Designing a minibinder against an inosine/xanthosine triphosphatase

The target is the probable inosine/xanthosine triphosphatase of Halalkalibacterium halodurans.

Target sequence: MWTIMIGSKNRAKVHALQEVVIRDKIIVRSEAVPSDVASQPFSDQETIQGAINRANHCLSFDGVDYGVGLEGGVVRSEYGLFLCNWGALVSQTGDQWVAGGARVPLPQEVAHELEGGKELGDIMESLTKNPDVRMTDGAIGYLTDGEISRKAMFQHVVHLLIGQARRDGHLLRTVTH

Starting binder sequence: SQEESSAEFLRSFERFLQAKERFRRDPGSGEAAAERQRKKRELRAAFERHGPAYARRTNRDDR

Co-folded model of the target and the binder:
């Protein structure tokens, strides 16, 4: 039986992991840990590093076999500013897997405010005039008219991480399920 | 101070990452394994003292 700790108390992130491994003999724990990067990451590199840092913080807790970090950010491109997200999975023996998730272009007014120093969560709350949106579906839900939830966005990344780890002989499923 | 506590916590994290990387490069080394365990314990202790407060101050995870 394995224990995976996710370096976040965010319900969408915690539930995403729990649901992906719900049929496995895996215990999920959570803890608020720092990302050690900017609170609003502005590149893939910074977002990936934040996810890796969260995952590694989890490894200091007793009885944890794997650490998970999920991090959202934005990324500049020739096609505008995009929402991005990344995840990392790490083992006590030093294995590391990373995965990138959804890419969605941000409306120009949102991108302008981000470049001006505002954080995406604050912009979404102001734009929607609904503080509950930022706690549930966040930017991805707003940008997709609810087609993709924040949880679903992170579940995709968790599936990618777990799948890679399993291919490498980690977190093996029981054949009876 | 908060600055001194944050710096101590971040140093303990970096030392753990260094020990983890050393172990990864030489997993058969008993010395590397023992060092990683010592740094893990040091990081855990630093987290108990400072980590949750530091994470709350810098973590925009729920925003």
């Amino acid at each position: 039986m394995w224990t995976i700790m996710i370096g976040s108390k965010n319900r969408a992130k915690v539930h995403a992991l729990q649901e992906v491994v719900i049929r496995d003999k895996i215990i999920v724990r959570s803890e608020a840990v720092p990302s050690d990067v900017a609170s609003q990451p502005f590149s893939d590199q910074e977002t990936i590093q934040g996810a890796i840092n969260r995952a590694n913080h989890c490894l200091s807790f007793d009885g944890v076999d794997y650490g998970v970090g999920l991090e959202g950010g934005v990324v500049r491109s020739e096609y505008g500013l995009f929402l991005c997200n990344w995840g990392a999975l790490v083992s006590q023996t030093g294995d590391q897997w990373v995965a990138g998730g959804a890419r969605v272009p941000l409306p120009q007014e949102v991108a302008h405010e981000l470049e001006g120093g505002k954080e995406l969560g604050d912009i979404m709350e102001s734009l929607t005039k609904n503080p509950d949106v930022r706690m549930t579906d966040g930017a991805i839900g707003y940008l997709t008219d609810g087609e993709i939830s924040r949880k679903a966005m992170f579940q995709h990344v968790v599936h990618l991480l777990i799948g890679q780890a399993r291919r490498d002989g980690h977190l093996l499923r029981t054949v009876t399920h | 101070s908060q600055e001194e506590s944050s710096a101590e916590f971040l140093r303990s994290f970096e030392r753990f990452l260094q020990a983890k990387e050393r172990f990864r490069r030489d997993p058969g080394s008993g010395e590397a394994a023992a060092e990683r365990q010592r740094k893990k314990r040091e990081l855990r202790a630093a987290f108990e003292r400072h980590g949750p407060a530091y994470a709350r101050r810098t973590n925009r995870d729920d925003r």

Every structure and every effect on binding described here is predicted by computation, and none has been measured.

The first design applies Lys20Leu/Arg36Lys to the starting binder, which serves as the initial baseline. Lys20, in the binder's first helix, hydrogen bonds to target Asn56 and rests against target Leu59, while Arg36, in the second helix, bonds to the backbone of target Gln92. With both edits in place, the binder is predicted to bind less well, and neither is kept. Lys36 retains the backbone bond and adds one to the Gln92 side chain. Leu20 touches the same neighbours as the lysine but cannot form its hydrogen bond, a possible cost that this paired change does not isolate.

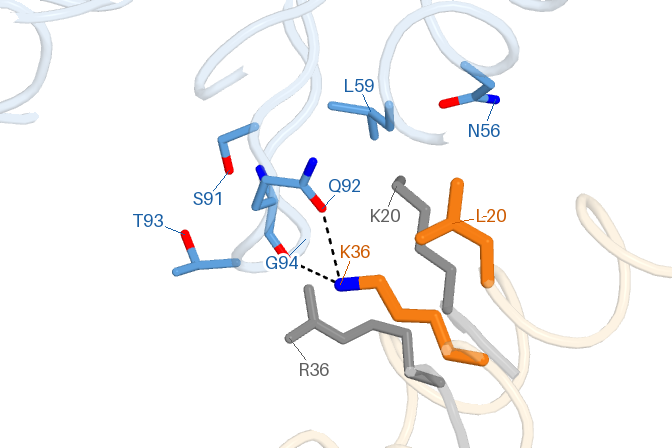
Lys20Leu/Arg36Lys near target Asn56, Leu59 and Gln92, with old side chains in gray, new ones in orange and target residues in blue. Each close-up shows one of several predicted models, with close polar atoms joined by dashes; only those that persist from model to model count as bonds in the text.

Ala55Trp/Arg60His alters the end of the second helix and the loop beyond it. Binder Ala55 lies against target Ala32, Val33 and Pro34, and binder Arg60 forms salt bridges with target Glu119 and Asp122. By prediction, this is a worse binder, so the baseline stands. Trp55 touches only Pro34, and His60 trades the salt bridges for hydrogen bonds to target Glu119, Arg134 and Arg54. Either an oversized ring or the loss of charge pairing could be responsible.

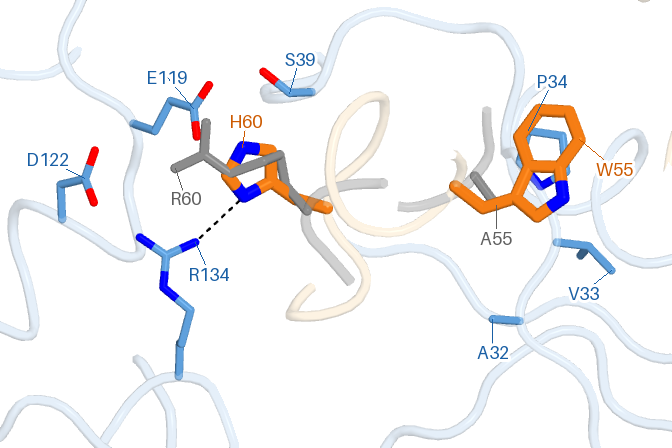
Ala55Trp/Arg60His with target Ala32, Val33, Pro34, Glu119, Asp122 and Arg134.

Ser6Asp changes a residue early in the binder's first helix that has no stable contact with the target. The edit is expected to strengthen the complex, and it enters the baseline. Asp6 makes no lasting contact either, so the contacts do not explain the gain.

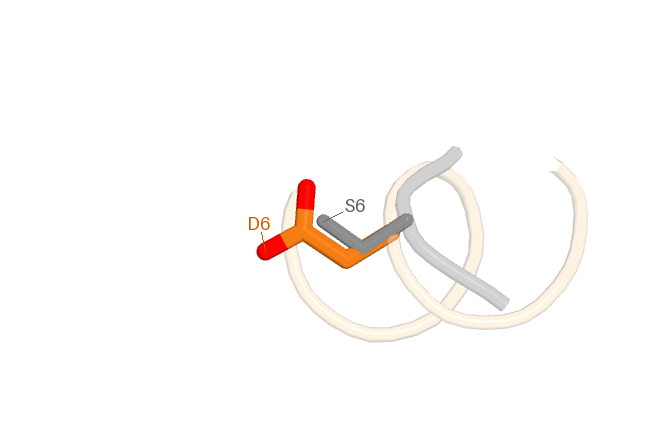
Ser6Asp on the binder, with no target residue near enough to be drawn.

Leu43Tyr puts an aromatic ring in the second helix, where binder Leu43 sits against target Ser60. Predicted binding falls far below the baseline, and leucine stays. Tyr43 still touches Ser60 and gains a hydrogen bond to target His57. However, binder Phe9 loses its contact with His57, Lys20 its bond to target Asn56, and Arg60 its salt bridge to target Glu119. The larger side chain probably crowds a closely fitted region, disturbing more than its new bond can repay.

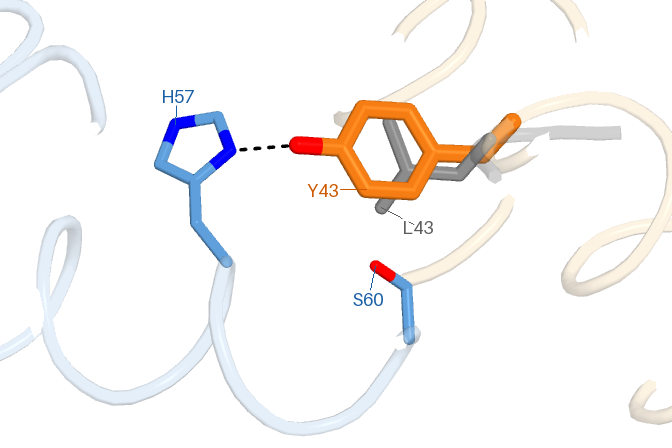
Leu43Tyr beside target His57 and Ser60.

Leu17Val/Lys20Leu changes two first-helix residues that meet target Asn56, Leu17 by packing and Lys20 by a hydrogen bond. The variant's computed binding parallels that of the baseline, and the pair is not adopted. Val17 still touches Asn56, while Leu20 lies against target Gln92, Thr93 and Gly94. Binder Arg24 gains a bond to the Gly94 backbone and a salt bridge with target Asp95, which may offset the loss of the lysine's bond.

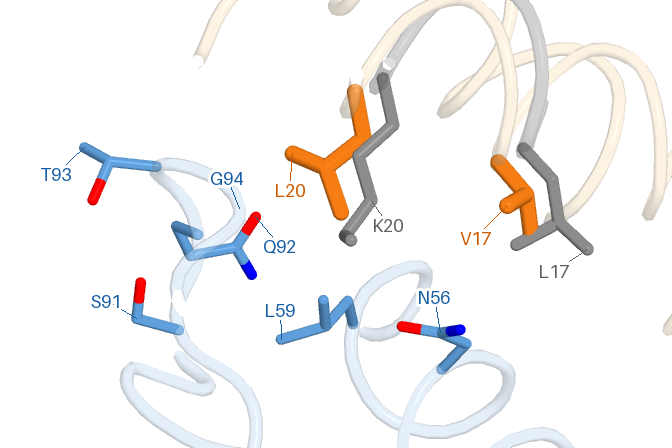
Leu17Val/Lys20Leu with target Asn56, Leu59 and Ser91 through Gly94.

Ala55Glu introduces a charge where the binder's alanine now touches target Val33 and Pro34. The predicted verdict is an equivalent binder, and the baseline is unchanged. Glu55 keeps these contacts and reaches target Ala32, but the binder's loop loses its hydrogen bond from Asn59 to target Arg54 and its salt bridge from Asp61 to target Lys13. Gains and losses may roughly cancel.

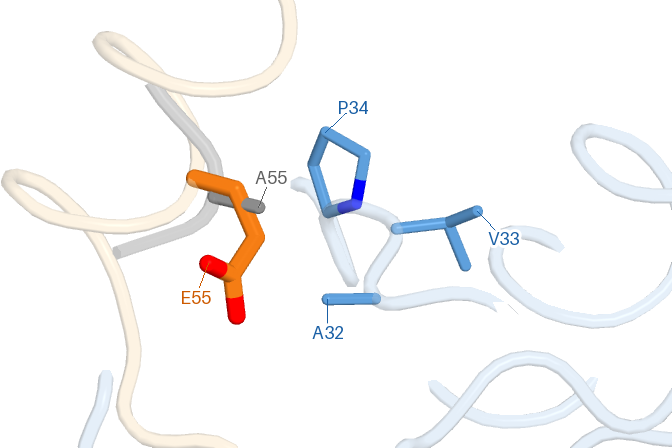
Ala55Glu beside target Ala32, Val33 and Pro34.

Asn59Glu replaces the binder loop residue that hydrogen bonds to target Arg54. With glutamate in place, the binder is modelled as binding more weakly, and the edit is dropped. Glu59 does form a salt bridge with Arg54, but binder Asp62 loses its bond to the backbone of target Asn10. Accommodating the longer side chain may shift the loop, so an attractive charge pair need not bring a net gain.

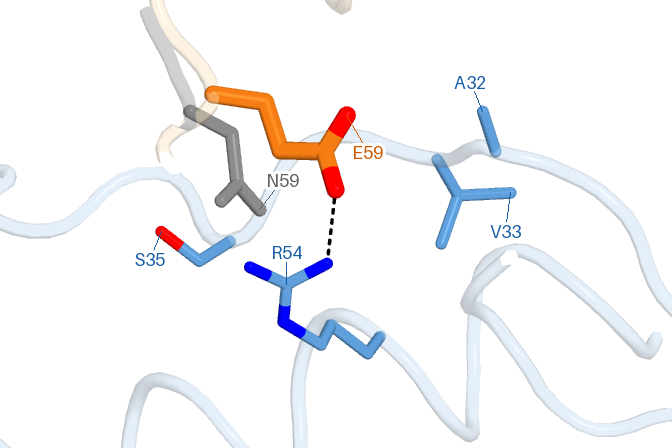
Asn59Glu with target Ala32, Val33, Ser35 and Arg54.

His50Asn edits a second-helix residue with no persistent target contact. The prediction points to a neutral change, which is not carried forward. Asn50 also stays out of the interface, which probably explains why the exchange matters little.

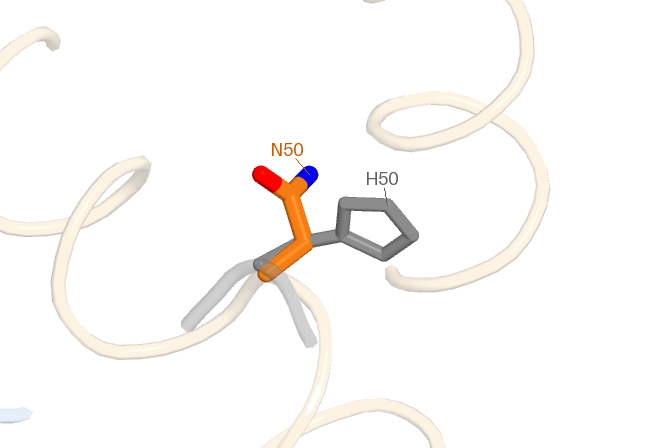
His50Asn on the binder, with no target residue within drawing distance.

Ala55Ile places a branched hydrocarbon where binder Ala55 meets target Val33 and Pro34. It is expected to strengthen the complex slightly, and it joins Ser6Asp in the baseline. Ile55 adds contact with target Ala32, binder Tyr54 gains a hydrogen bond to target Asp36, and binder Lys40 gains a salt bridge with target Asp62. Glutamate reaches the same patch without benefit, which suggests that this nonpolar surface prefers a nonpolar partner.

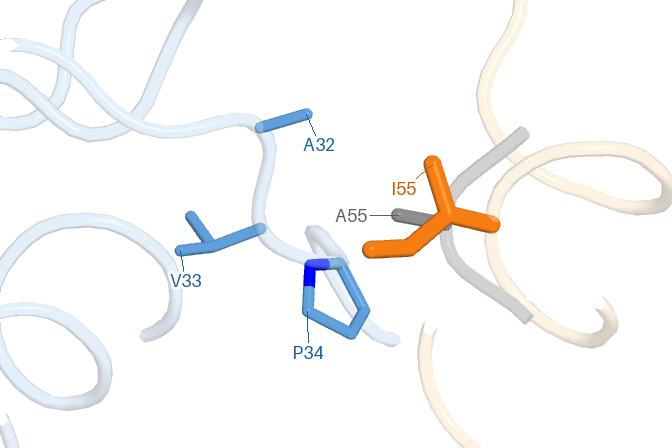
Ala55Ile against target Ala32, Val33 and Pro34.

Arg36Lys now appears alone. In this baseline, binder Arg36 hydrogen bonds to both the backbone and the side chain of target Gln92. Computed binding is flat, so arginine remains. Lys36 keeps only the side-chain bond, while binder Phe23 and Arg24 come into contact with target Thr93. Either long, basic residue seems able to serve here.

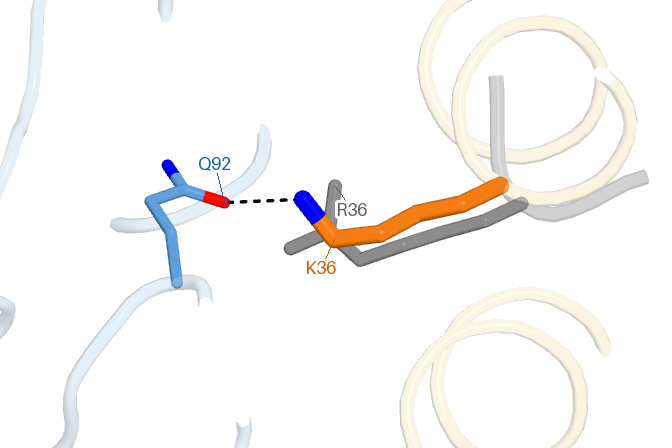
Arg36Lys beside target Gln92.

Thr58His enlarges a residue at the end of the second helix that only grazes target Ser39. The variant's predicted binding matches the baseline, and the edit is set aside. His58 brushes target Ser35, Val37 and Ser39 without settling against them, so the position is probably too peripheral for this exchange to count.

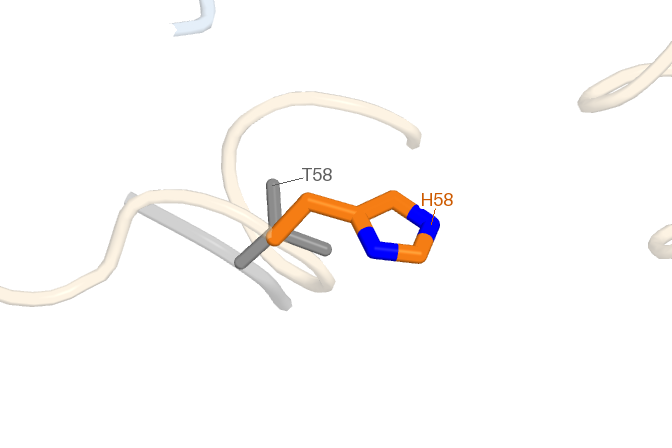
Thr58His on the binder, with no target residue close enough to show.

Tyr54Gln removes a second-helix ring that lies against target Pro34 and hydrogen bonds to target Asp36. The computed verdict is a comparable binder, and tyrosine is retained. Gln54 makes only glancing contact with those residues. The tyrosine may contribute little, or new bonds from the binder's loop to target Asn10 and Arg134 may compensate.

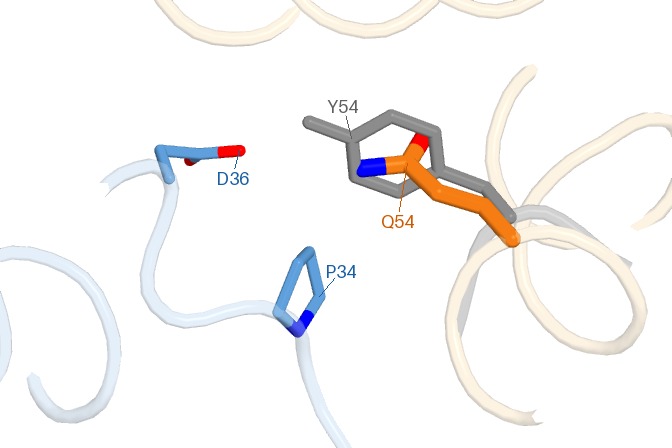
Tyr54Gln near target Pro34 and Asp36.

Asp61Tyr/Asp62Trp exchanges two acids in the binder's loop for aromatics. Both aspartates hydrogen bond to target Ser8, and Asp61 also forms a salt bridge with target Lys13 and bonds through its backbone to target Asn10. With these edits in place, the binder is predicted to bind worse, and both are discarded. Tyr61 lies against target Gly121 and Arg134, and Trp62 against target Lys13, Gly72, Arg150 and Phe154. Added packing apparently cannot replace polar bonds in this basic region, though the share of each edit is unknown.

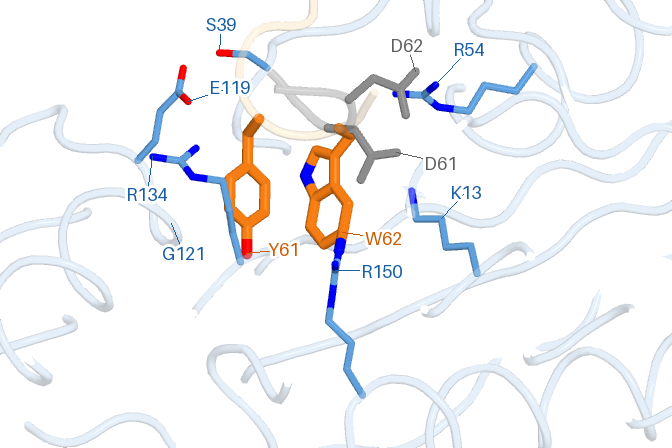
Asp61Tyr/Asp62Trp, with the old binder laid onto the new pose, near target Lys13, Arg54, Gly121, Arg134 and Arg150.

Lys20Phe replaces the binder lysine that bonds to target Asn56 and touches target Leu59. The result is predicted to be a poorer binder, so lysine stays. Phe20 contacts target Leu59, Gln92 and Gly94 but offers Asn56 no hydrogen bond, and binder Phe9 loses contact with target His57. Together with the two Leu20 designs, this suggests that giving up the lysine's bond is costly unless other contacts make up for it.

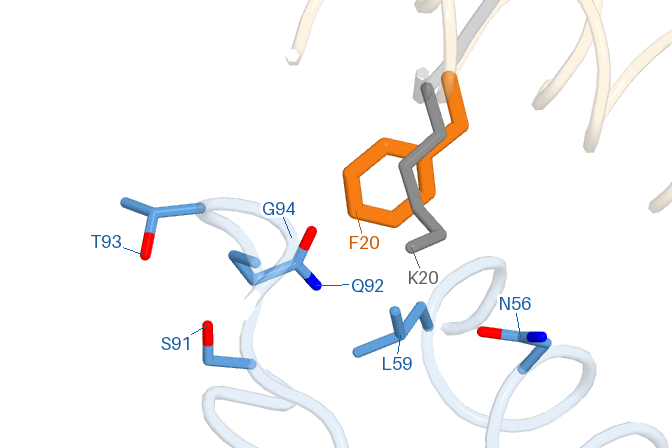
Lys20Phe with target Asn56, Leu59, Gln92 and Gly94.

Leu10Lys/Lys40Arg makes an edit in each helix. Binder Leu10 rests against target Asp36, while binder Lys40 touches target Ser60 and pairs with target Asp62. The combination is expected to strengthen the complex and becomes the baseline. Arg40 preserves the lysine's contacts and adds a hydrogen bond to the Ser60 backbone, as its broad guanidinium group allows. Lys10 only skims Asp36, although its charge may suit that acidic neighbour. Either edit, or both, could supply the gain.

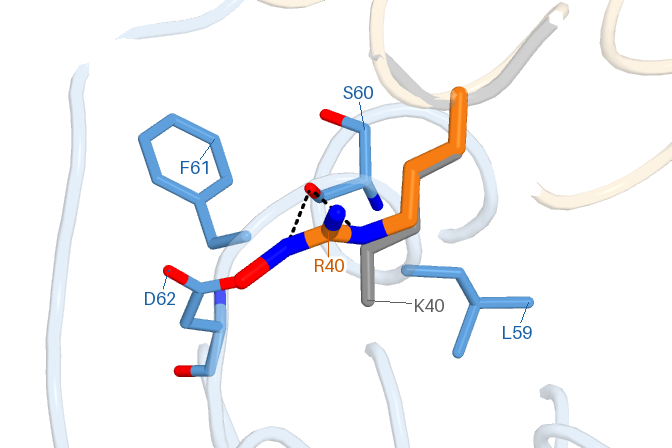
Lys40Arg beside target Leu59, Ser60, Phe61 and Asp62.

Ile55Ala/Asn59Ser shrinks two binder residues: Ile55, which covers target Ala32, Val33 and Pro34, and Asn59, which bonds to target Arg54. Modelled binding is level with the baseline, and the pair is not kept. Ala55 loses Ala32, while Ser59 leaves Arg54 to touch target Pro34 and Ser35 and bond to the Ser35 backbone. The serine's new contacts may balance the small advantage surrendered with isoleucine.

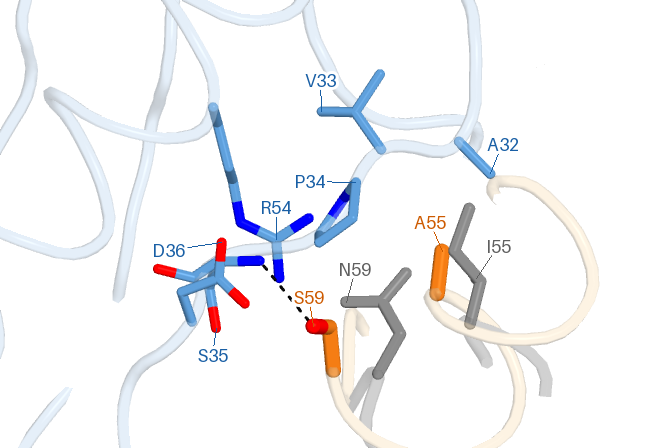
Ile55Ala/Asn59Ser with target Ala32 through Asp36 and Arg54.

Arg36Lys returns on the updated baseline, where binder Arg36 still bonds to the backbone and side chain of target Gln92. The variant's predicted binding parallels the baseline, which keeps its arginine. Lys36 reproduces both interactions, so the two residues again appear interchangeable. This makes Lys20Leu the likelier source of the loss in the first design, although the baselines differ.

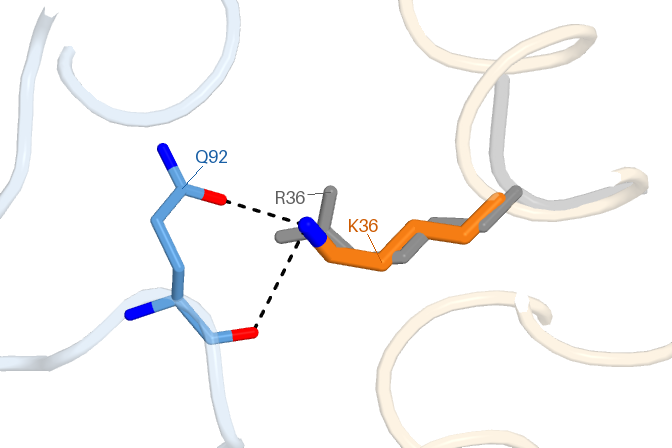
Arg36Lys with target Gln92.

Asn59Asp turns the binder amide that bonds to target Arg54 into an acid of nearly the same size. The predicted verdict is a slightly improved binder, and the edit is kept. Asp59 forms a salt bridge with Arg54, touches target Pro34 and hydrogen bonds to the backbone and side chain of target Ser35. Glutamate engages Arg54 and serine engages Ser35, but aspartate seems to have the charge and length to engage both.

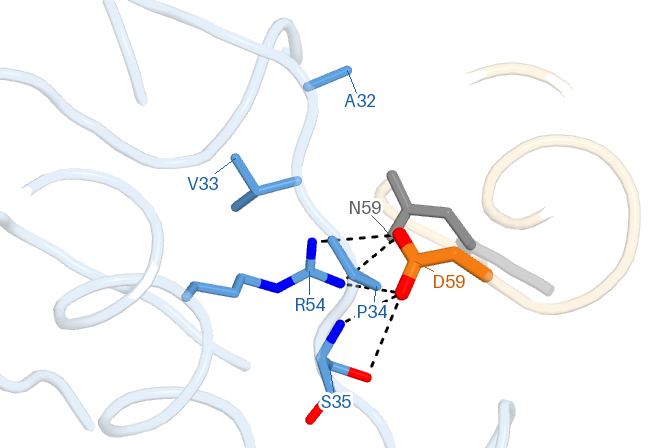
Asn59Asp near target Pro34, Ser35 and Arg54.

The best design overall carries Ser6Asp/Leu10Lys/Lys40Arg/Ala55Ile/Asn59Asp. It is predicted to bind far better than the starting binder, and its interface is modelled with confidence.

Final binder sequence: SQEESDAEFKRSFERFLQAKERFRRDPGSGEAAAERQRKRRELRAAFERHGPAYIRRTDRDDR

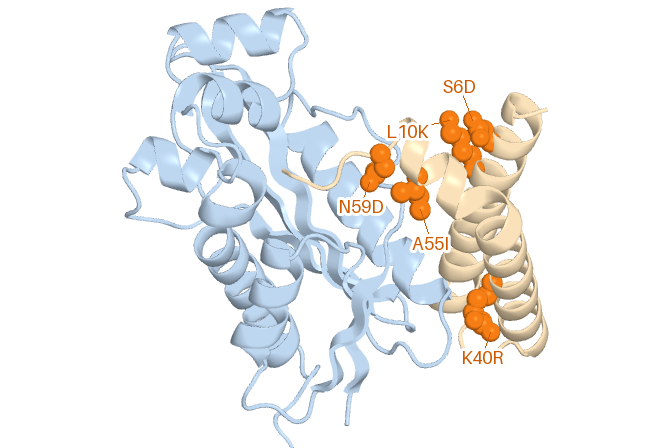
The final complex, with the target in pale blue, the binder in pale orange and the side chains that differ from the start as orange spheres.

The predictions favor a binder with a closely fitted hydrophobic centre. Binder Phe9, Phe13, Phe16, Leu17 and Leu43 cover the target helix from Asn53 to Ser60, and binder Phe47 meets target Val33 and Phe61, although the phenylalanines are never varied. A nonpolar side chain of moderate size, such as isoleucine, is slightly preferred at binder position 55, opposite target Ala32 to Pro34.

Around that centre, they favor long, basic side chains on the binder's helices: Lys20 for target Asn56, arginine or lysine at 36 for target Gln92, and Arg40, tested only together with Lys10, for target Ser60 and Asp62. The binder's loop does best with short acids at 59, 61 and 62, facing target Arg54, Lys13 and Arg134 respectively, and with Arg60 facing target Glu119. Binder Asp6 is favored without an evident contact, while positions 50, 54 and 58 tolerate the substitutions tried.

The predictions argue most strongly against tyrosine at binder position 43. They also disfavor phenylalanine at 20, glutamate at 59, and the paired edits that bring in bulky rings while removing the loop's charges. Against this target, a new contact appears most useful when it leaves the surrounding ones intact.